# Tuning a minibinder against an Alistipes four-helix bundle protein

The target is a four-helix bundle protein from Alistipes, or possibly one domain of it: MSKCNAEFVETIFGLMFETFWMAPYDPRRSDPVMACFERRARYASALLGKTKLASATEAQLYELRKAVADLEESVQWIGGSGLFPRADCTEALERVRRIRGVLAERRGVAAK

The starting binder is a 66-residue minibinder: QMFREFSPEVREAARRVEDAYLRNGFDDVERLRELVEELRRAARDSGDRRAARLAEEALEILREAA

Here is the predicted structure of the unmutated complex.
């Protein structure tokens, strides 16, 4: 059975993205701000799983930082929407900002 | 209902796994395994069956990646 970075990332980082997890019948699931968040969260997760951070080039780090910055923007929109309690939105924003901070500290490795 | 309600211990353990992955990816699989085992323990201790199952799945992935 194949195991890969993406599968691990989806399993572990899904705990963070589940901050806004909702039951299938929750009317908030149909709000466009949640659809945008889901798309951006899946994209960021896929990039995190495909990228070996220790050997990432500057181009790869740029794409990761952009994906996580876009995700942060989406969390801010959710925070302004009134769909969730303020504490949950604050926690979600804090977690995304932590990921951005780690990515901002890294420098790319020259491609060989 | 909101979404995911983790105990503080589970949240902290998950954060440590995330930080280790963001720092080193899969270059230090043993460290990731140690931290995911701590996540599983925290989940079991707090009765969070879903977090425990997620940690067990992650451990299986790590065993095959090593």
């Amino acid at each position: 059975m194949s195991k890969c970075n993406a599968e691990f990332v989806e399993t572990i980082f899904g705990l963070m993205f589940e901050t806004f997890w909702m039951a299938p019948y929750d009317p908030r699931r149909s709000d466009p701000v949640m659809a945008c968040f889901e798309r951006r969260a899946r994209y960021a997760s896929a990039l995190l799983g495909k990228t070996k951070l220790a050997s990432a080039t500057e181009a790869q780090l740029y794409e990761l930082r952009k994906a996580v910055a876009d995700l942060e923007e989406s969390v801010q929109w959710i925070g302004g929407s009134g769909l969730f309690p303020r504490a949950d939105c604050t926690e979600a924003l804090e977690r995304v900002r932590r990921i951005r901070g780690v990515l901002a500290e890294r420098r790319g490795v020259a491609a060989k | 209902q909101m979404f995911r309600e983790f105990s503080p211990e589970v949240r902290e353990a998950a954060r440590r796994v995330e930080d280790a992955y963001l720092r080193n990816g899969f270059d230090d699989v043993e460290r990731l395994r140690e931290l995911v085992e701590e996540l599983r323990r925290a989940a079991r201790d707090s009765g969070d069956r879903r977090a425990a199952r997620l940690a067990e799945e992650a451990l299986e992935i790590l065993r095959e990646a090593a």

The site is mostly helical, taking in parts of the target from M1 to W21, L48 to A54 and A87 to R106. Every structure and binding effect described here is computed, not measured.

Each variant is built on and compared with the parent sequence, the best design so far. The first parent is the starting binder, which has no reliably predicted binding position.

## 1. E18->K

Is E18->K, in the binder's first helix, a predicted gain, loss or wash? A loss. The substitution turns a negative charge positive, but neither version docks convincingly, so no contact can explain the drop.

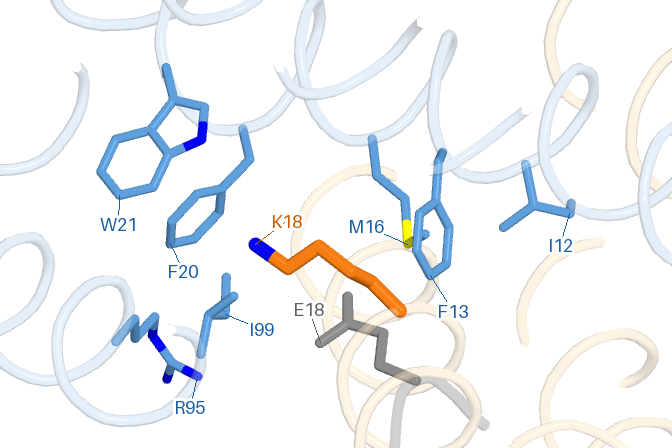
E18->K is shown near target F13, R95 and I99, with the old side chain gray, the new one orange and target residues blue. These views use one predicted model apiece and draw its polar contacts as dashes; the text goes by what most predictions agree on, which may be fewer bonds.

## 2. E18->V

True or false: the E18->V variant is predicted to outperform the parent? False, the two roughly tie. Replacing the acid with a small, branched hydrophobic group leaves the binder's placement unresolved, and the parent stays.

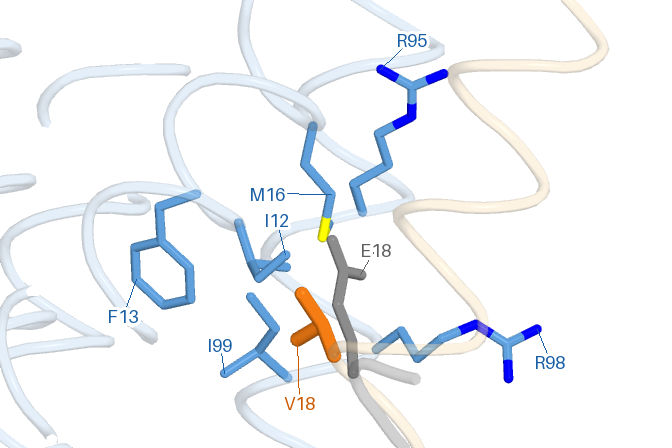
E18->V is shown with target F13, R95, R98 and I99.

## 3. D19->K and L22->I

How is a variant with D19->K and L22->I expected to bind? More weakly than the parent. One helix 1 substitution reverses a charge and the other moves a branch closer to the backbone. With no dependable model of the complex, neither can be singled out.

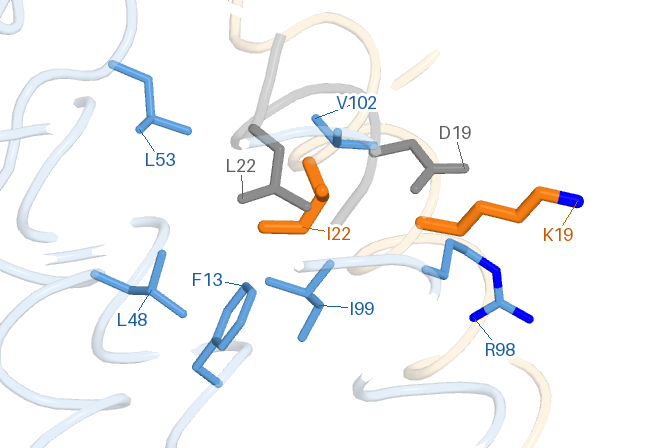
D19->K and L22->I are shown with target F13, R98, I99 and V102.

## 4. A14->L and R49->P

What is the predicted consequence of A14->L with R49->P? Greatly enhanced binding, and this variant becomes the parent. The binder now has a defined position, with L14 of helix 1 resting against target I12 and L15. P49, in helix 3, makes no lasting target contact.

Leucine plausibly reaches a hydrophobic surface that alanine cannot, while proline could influence the binder's own shape. Because they arrive together, their shares of the gain are unknown.

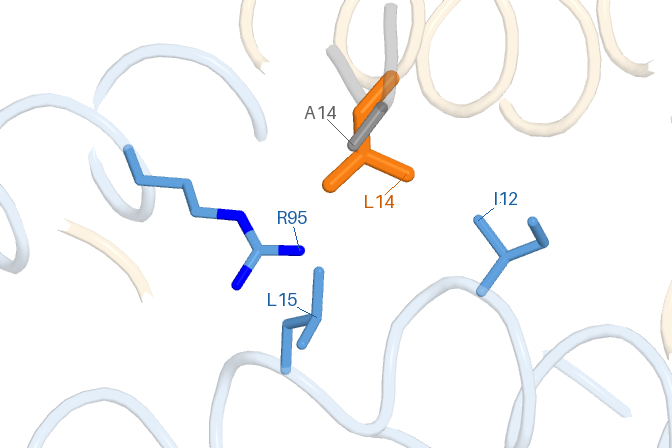
A14->L is shown with target I12, L15 and R95.

## 5. V36->E

Does V36->E, in helix 2, bring a predicted gain, loss or wash? A large loss. Valine lies against target F8, whereas glutamate keeps no consistent contact, and the binder docks differently. A charge is probably too costly to bury beside that aromatic ring.

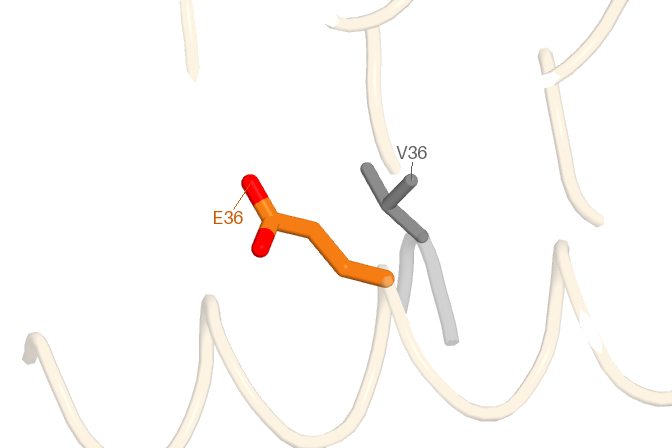
V36->E is shown with the old binder laid onto the new pose and no target residue near enough to draw.

## 6. E18->D and F26->L

Is it true that E18->D with F26->L would beat the parent in the predictions? No, it falls far short. The shorter acid keeps the salt bridge to target R95 but loses contact with target F13. In the loop after helix 1, leucine retains phenylalanine's contacts with target C4 and N5 but misses F8.

Binder R4 also loses its salt bridge to target D88, though other contacts form. Reduced packing on two aromatic rings may explain the result, but the substitutions cannot be separated.

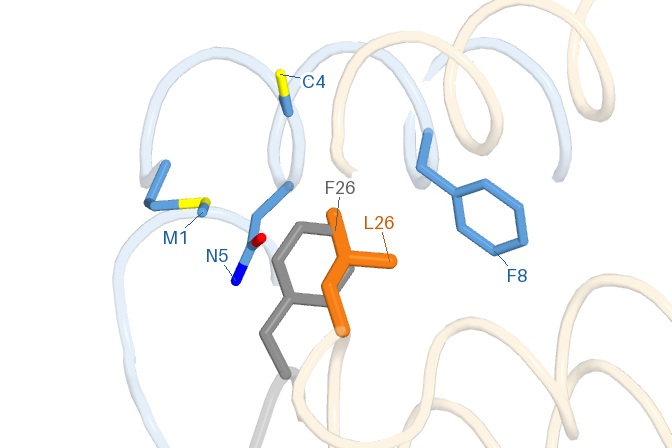
F26->L is shown with target C4, N5 and F8.

## 7. F26->H

How does the modelled binding of F26->H compare with the parent's? It is much weaker. Histidine still touches target N5 and F8 and adds a hydrogen bond to N5, but it lets go of target C4, and binder Y21 loses its own bond to N5. A smaller, polar ring seems a poor replacement for a broad hydrophobic one.

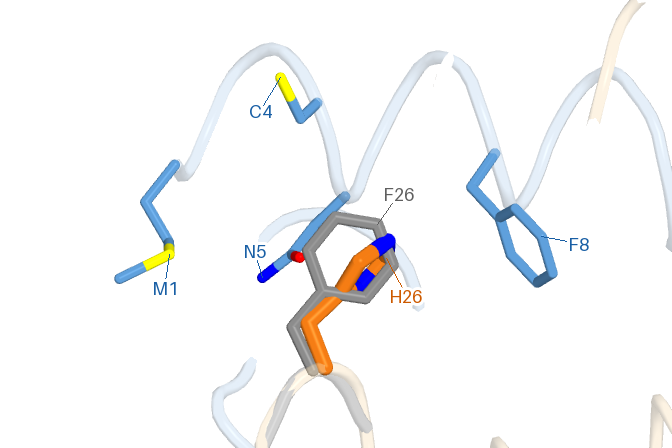
F26->H is shown with target C4, N5 and F8.

## 8. A58->P

What does A58->P, in helix 3, do to predicted binding? It reduces it. Proline keeps alanine's contacts with target F8 and I12 and adds T11. However, binder Y21, F26 and L32 each lose a contact, and binder E57 comes near the like-charged target E7. Proline cannot donate a backbone hydrogen bond, so it may distort the helix and disturb the wider fit.

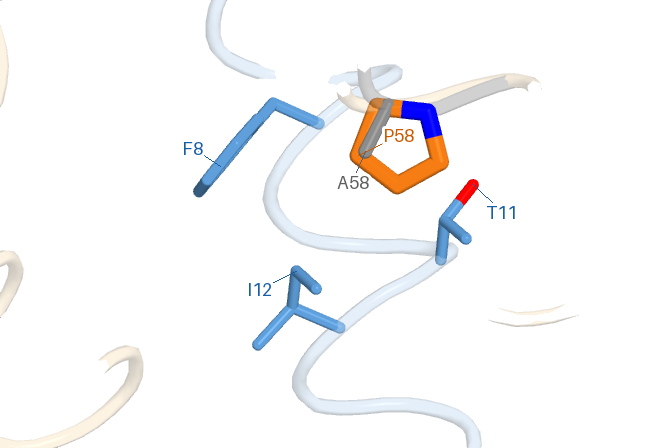
A58->P is shown with target F8, T11 and I12.

## 9. L22->W

Gain, loss or wash: what is predicted for L22->W? A large loss. The helix 1 leucine nestles among target F13, I99 and V102, while the tryptophan variant no longer docks reliably. The bulky double ring probably overfills this hydrophobic space.

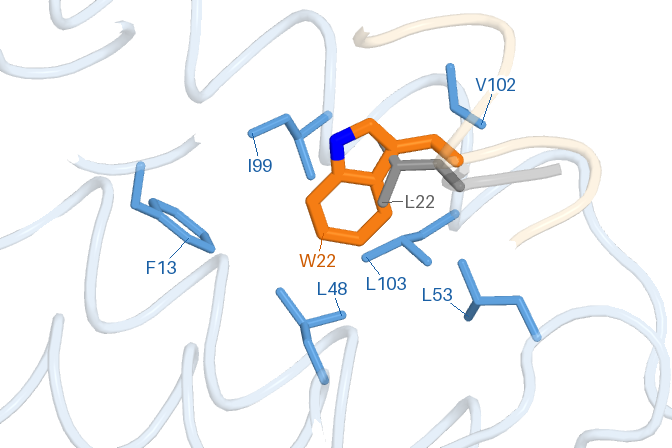
L22->W is shown with target F13, I99 and V102.

## 10. I61->S

True or false: I61->S is expected to outperform the parent? False, it underperforms. From helix 3, isoleucine spans target C4, E7 and F8, but serine reaches only F8. Binder L14 also slips off target L15. A small polar group likely leaves too much of this surface uncovered.

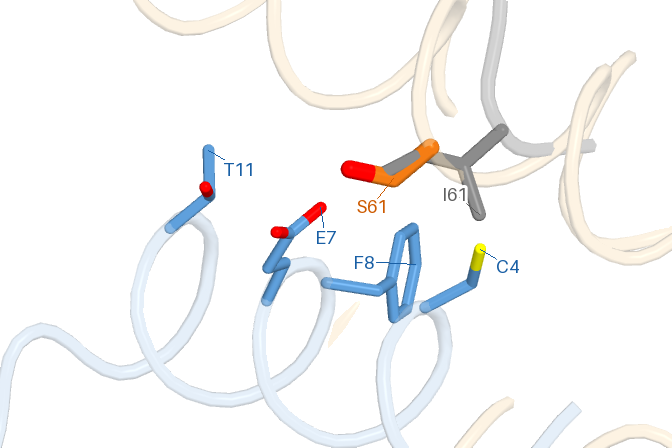
I61->S is shown with target C4, E7 and F8.

## 11. L32->F

How tightly is the L32->F variant predicted to bind? Far less tightly than the parent. This helix 2 leucine touches target F8, and with phenylalanine no trustworthy binding position remains. Both are hydrophobic, which suggests a problem of size or shape, either at the interface or within the binder.

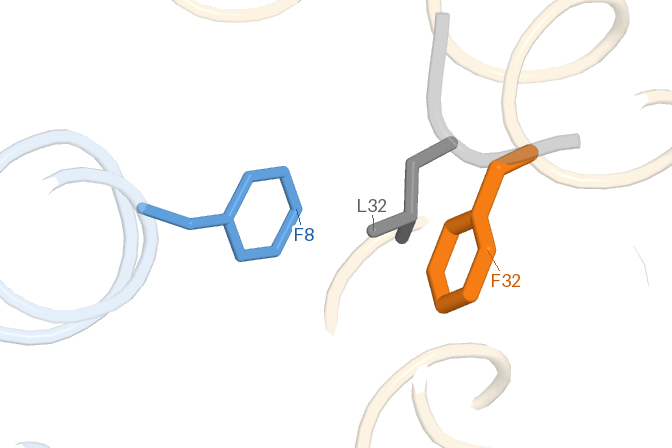
L32->F is shown with target F8.

## 12. F26->G

What follows for computed binding from F26->G? A large reduction. Glycine only grazes target N5, where phenylalanine covers C4, N5 and F8. Binder Y21 again loses its hydrogen bond to N5, and a new contact between binder R4 and target E91 does not compensate. The ring may both fill space and steady its neighbours.

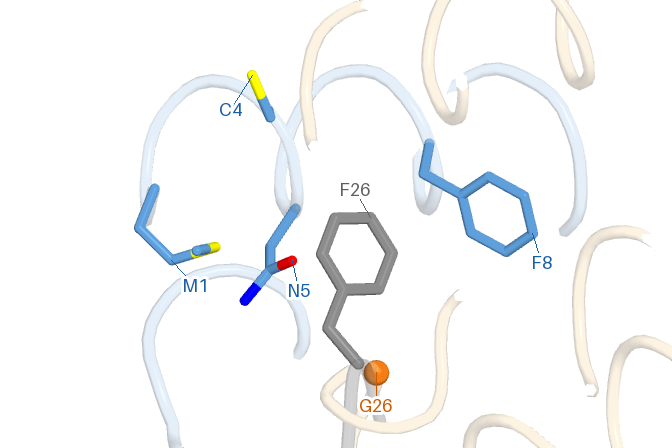
F26->G is shown with target C4, N5 and F8.

## 13. E18->L

Is E18->L a gain, loss or wash in the predictions? A loss. Leucine finds target M16 and I99 but gives up glutamate's contact with target F13 and salt bridge to R95. Binder R4 also parts from target A87 and D88.

In this docked parent, the charge pair seems worth more than new hydrophobic contacts. The earlier tie with valine comes from a binder with no settled position to lose.

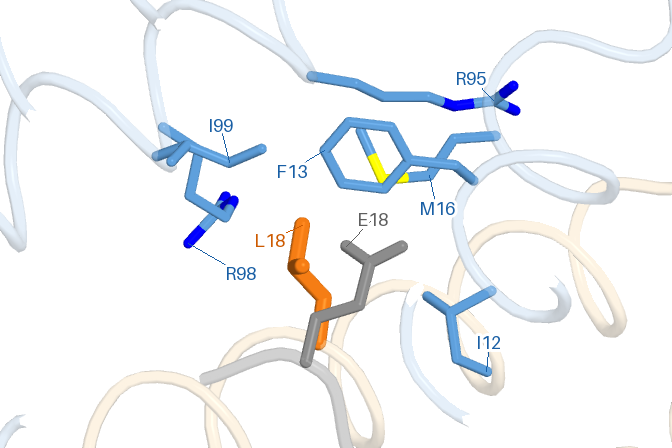
E18->L is shown with target F13, M16, R95 and I99.

## 14. F26->L and A58->L

Would F26->L with A58->L be predicted to beat the parent? No, it does worse. This time L26 keeps all of phenylalanine's partners, target C4, N5 and F8, while L58 adds target T11 to F8 and I12. Binder D27 gains a salt bridge to target K52, but binder R4, F6 and R23 each lose a contact. These shifts do not clearly explain the drop or assign it to either substitution.

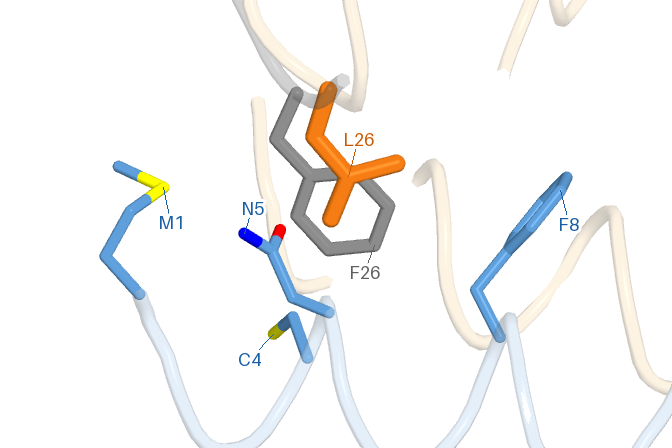
F26->L is shown with target C4, N5 and F8.

## 15. E57->R

How is the E57->R variant expected to bind? More tightly than the parent, which it replaces. Glutamate at this helix 3 position hardly brushes target T11. Arginine lies against T11 and forms a salt bridge with target E7, so its length and positive charge probably both help. Elsewhere, binder R4 gains target E91 and binder L14 loses target L15.

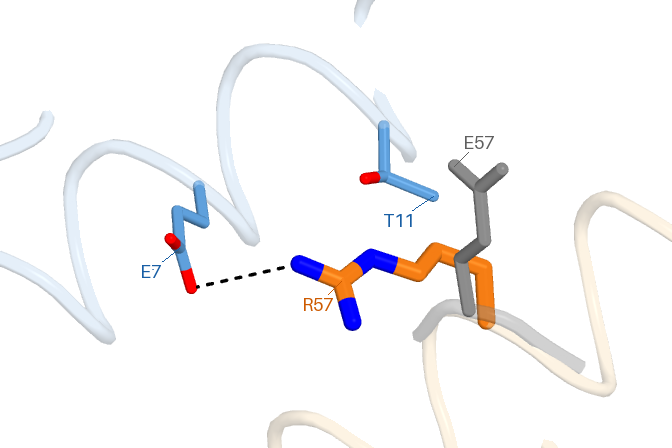
E57->R is shown with target E7 and T11.

## 16. E64->R

What is the predicted effect of E64->R, further along helix 3? Enhanced binding, and the substitution is carried forward. Glutamate sits close to target E7, acid against acid, whereas arginine forms a salt bridge with it. Binder R57 gives up its own bridge to E7, so the benefit may come mainly from removing repulsion.

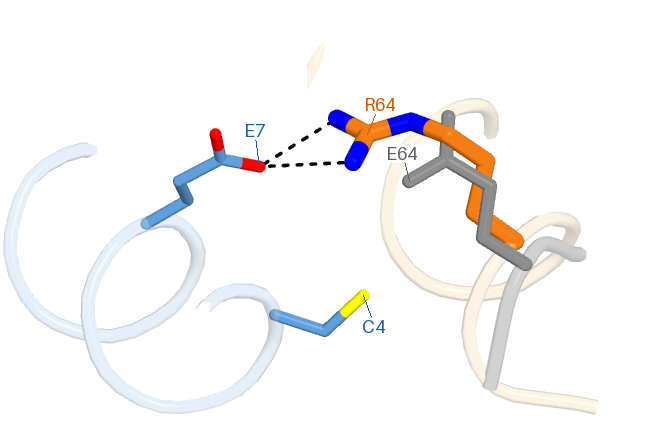
E64->R is shown with target C4 and E7.

## 17. Y21->W and L62->M

Do Y21->W and L62->M add up to a predicted gain, loss or wash? A large loss. In helix 1, tyrosine hydrogen-bonds to target N5 and the backbone of L48, and packs against F8, V9, F13, L48 and L53. Tryptophan touches target N5, F8, V9 and F13 but loses both bonds and its hold on L48 and L53. Binder L22, D27 and V36 lose contacts too.

In helix 3, methionine meets target F8 as leucine does. Losing tyrosine is therefore the likelier cause, though neither substitution is tested alone.

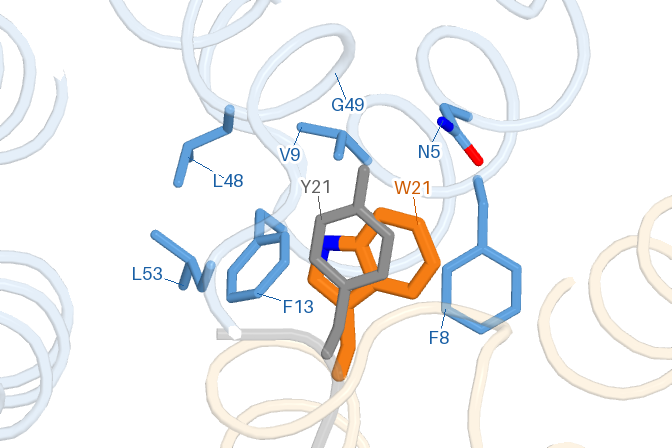
Y21->W is shown with target N5, F8, F13, L48 and L53.

## 18. L14->M

True or false: L14->M would outperform the parent in predicted binding? False, it does far worse. Leucine rests on target I12, but methionine holds no stable contact, and binder R4 loses target E91. Leucine's compact, branched shape apparently suits this spot better than a flexible, unbranched chain.

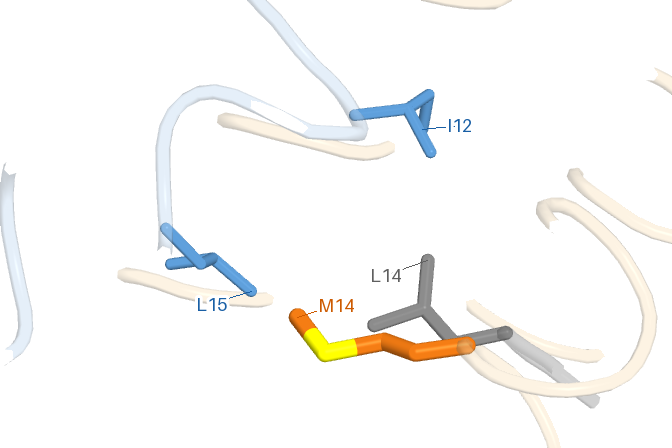
L14->M is shown with target I12 and L15.

## 19. Q1->S

How does the Q1->S variant compare in modelled binding? It binds about as the parent does, so the parent stays. At the binder's N-terminus, glutamine touches target D88. Serine touches target T19 and hydrogen-bonds to E91 and, through a backbone contact, to D88. Such bonds may be worth little at a chain end that is probably mobile and exposed to water.

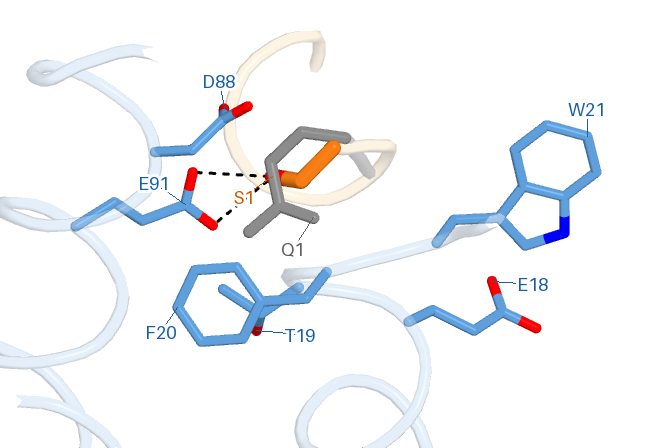
Q1->S is shown with target T19, D88 and E91.

## What this target wants from a binder

The best design carries A14->L, R49->P, E57->R and E64->R: QMFREFSPEVREALRRVEDAYLRNGFDDVERLRELVEELRRAARDSGDPRAARLAERALEILRRAA

It has a confidently modelled interface and is predicted to bind far better than the starting binder.

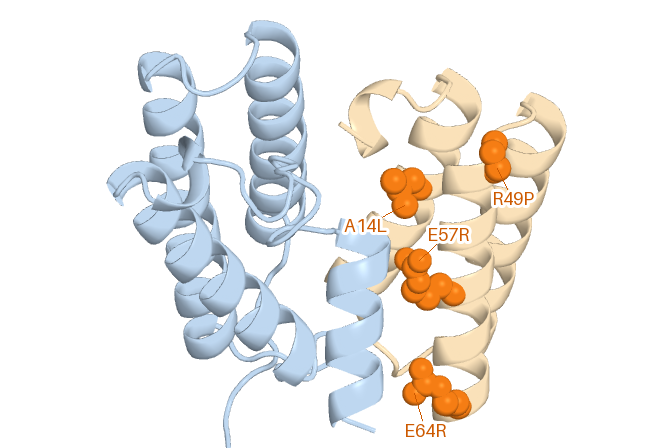
The final complex shows the target in pale blue, the binder in pale orange and the side chains changed from the start as orange spheres.

The predictions favor a closely fitted hydrophobic surface around target F8, supplied by binder V17, Y21, F26, L32, V36, A58, I61 and L62. They prefer phenylalanine at binder position 26, leucine at 14 against target I12, and leucine at 22 among target F13, I99 and V102. Tyrosine at 21 appears valuable for combining packing with hydrogen bonds.

Around this core, they favor complementary charges: arginines at binder positions 57 and 64 near target E7, and glutamate at 18 facing target R95 and R98.

They disfavor charged or polar replacements around target F8, bulky rings at binder positions 22 and 32, methionine at 14 and proline at 58. An added contact does little when it costs the fit of the residues around it.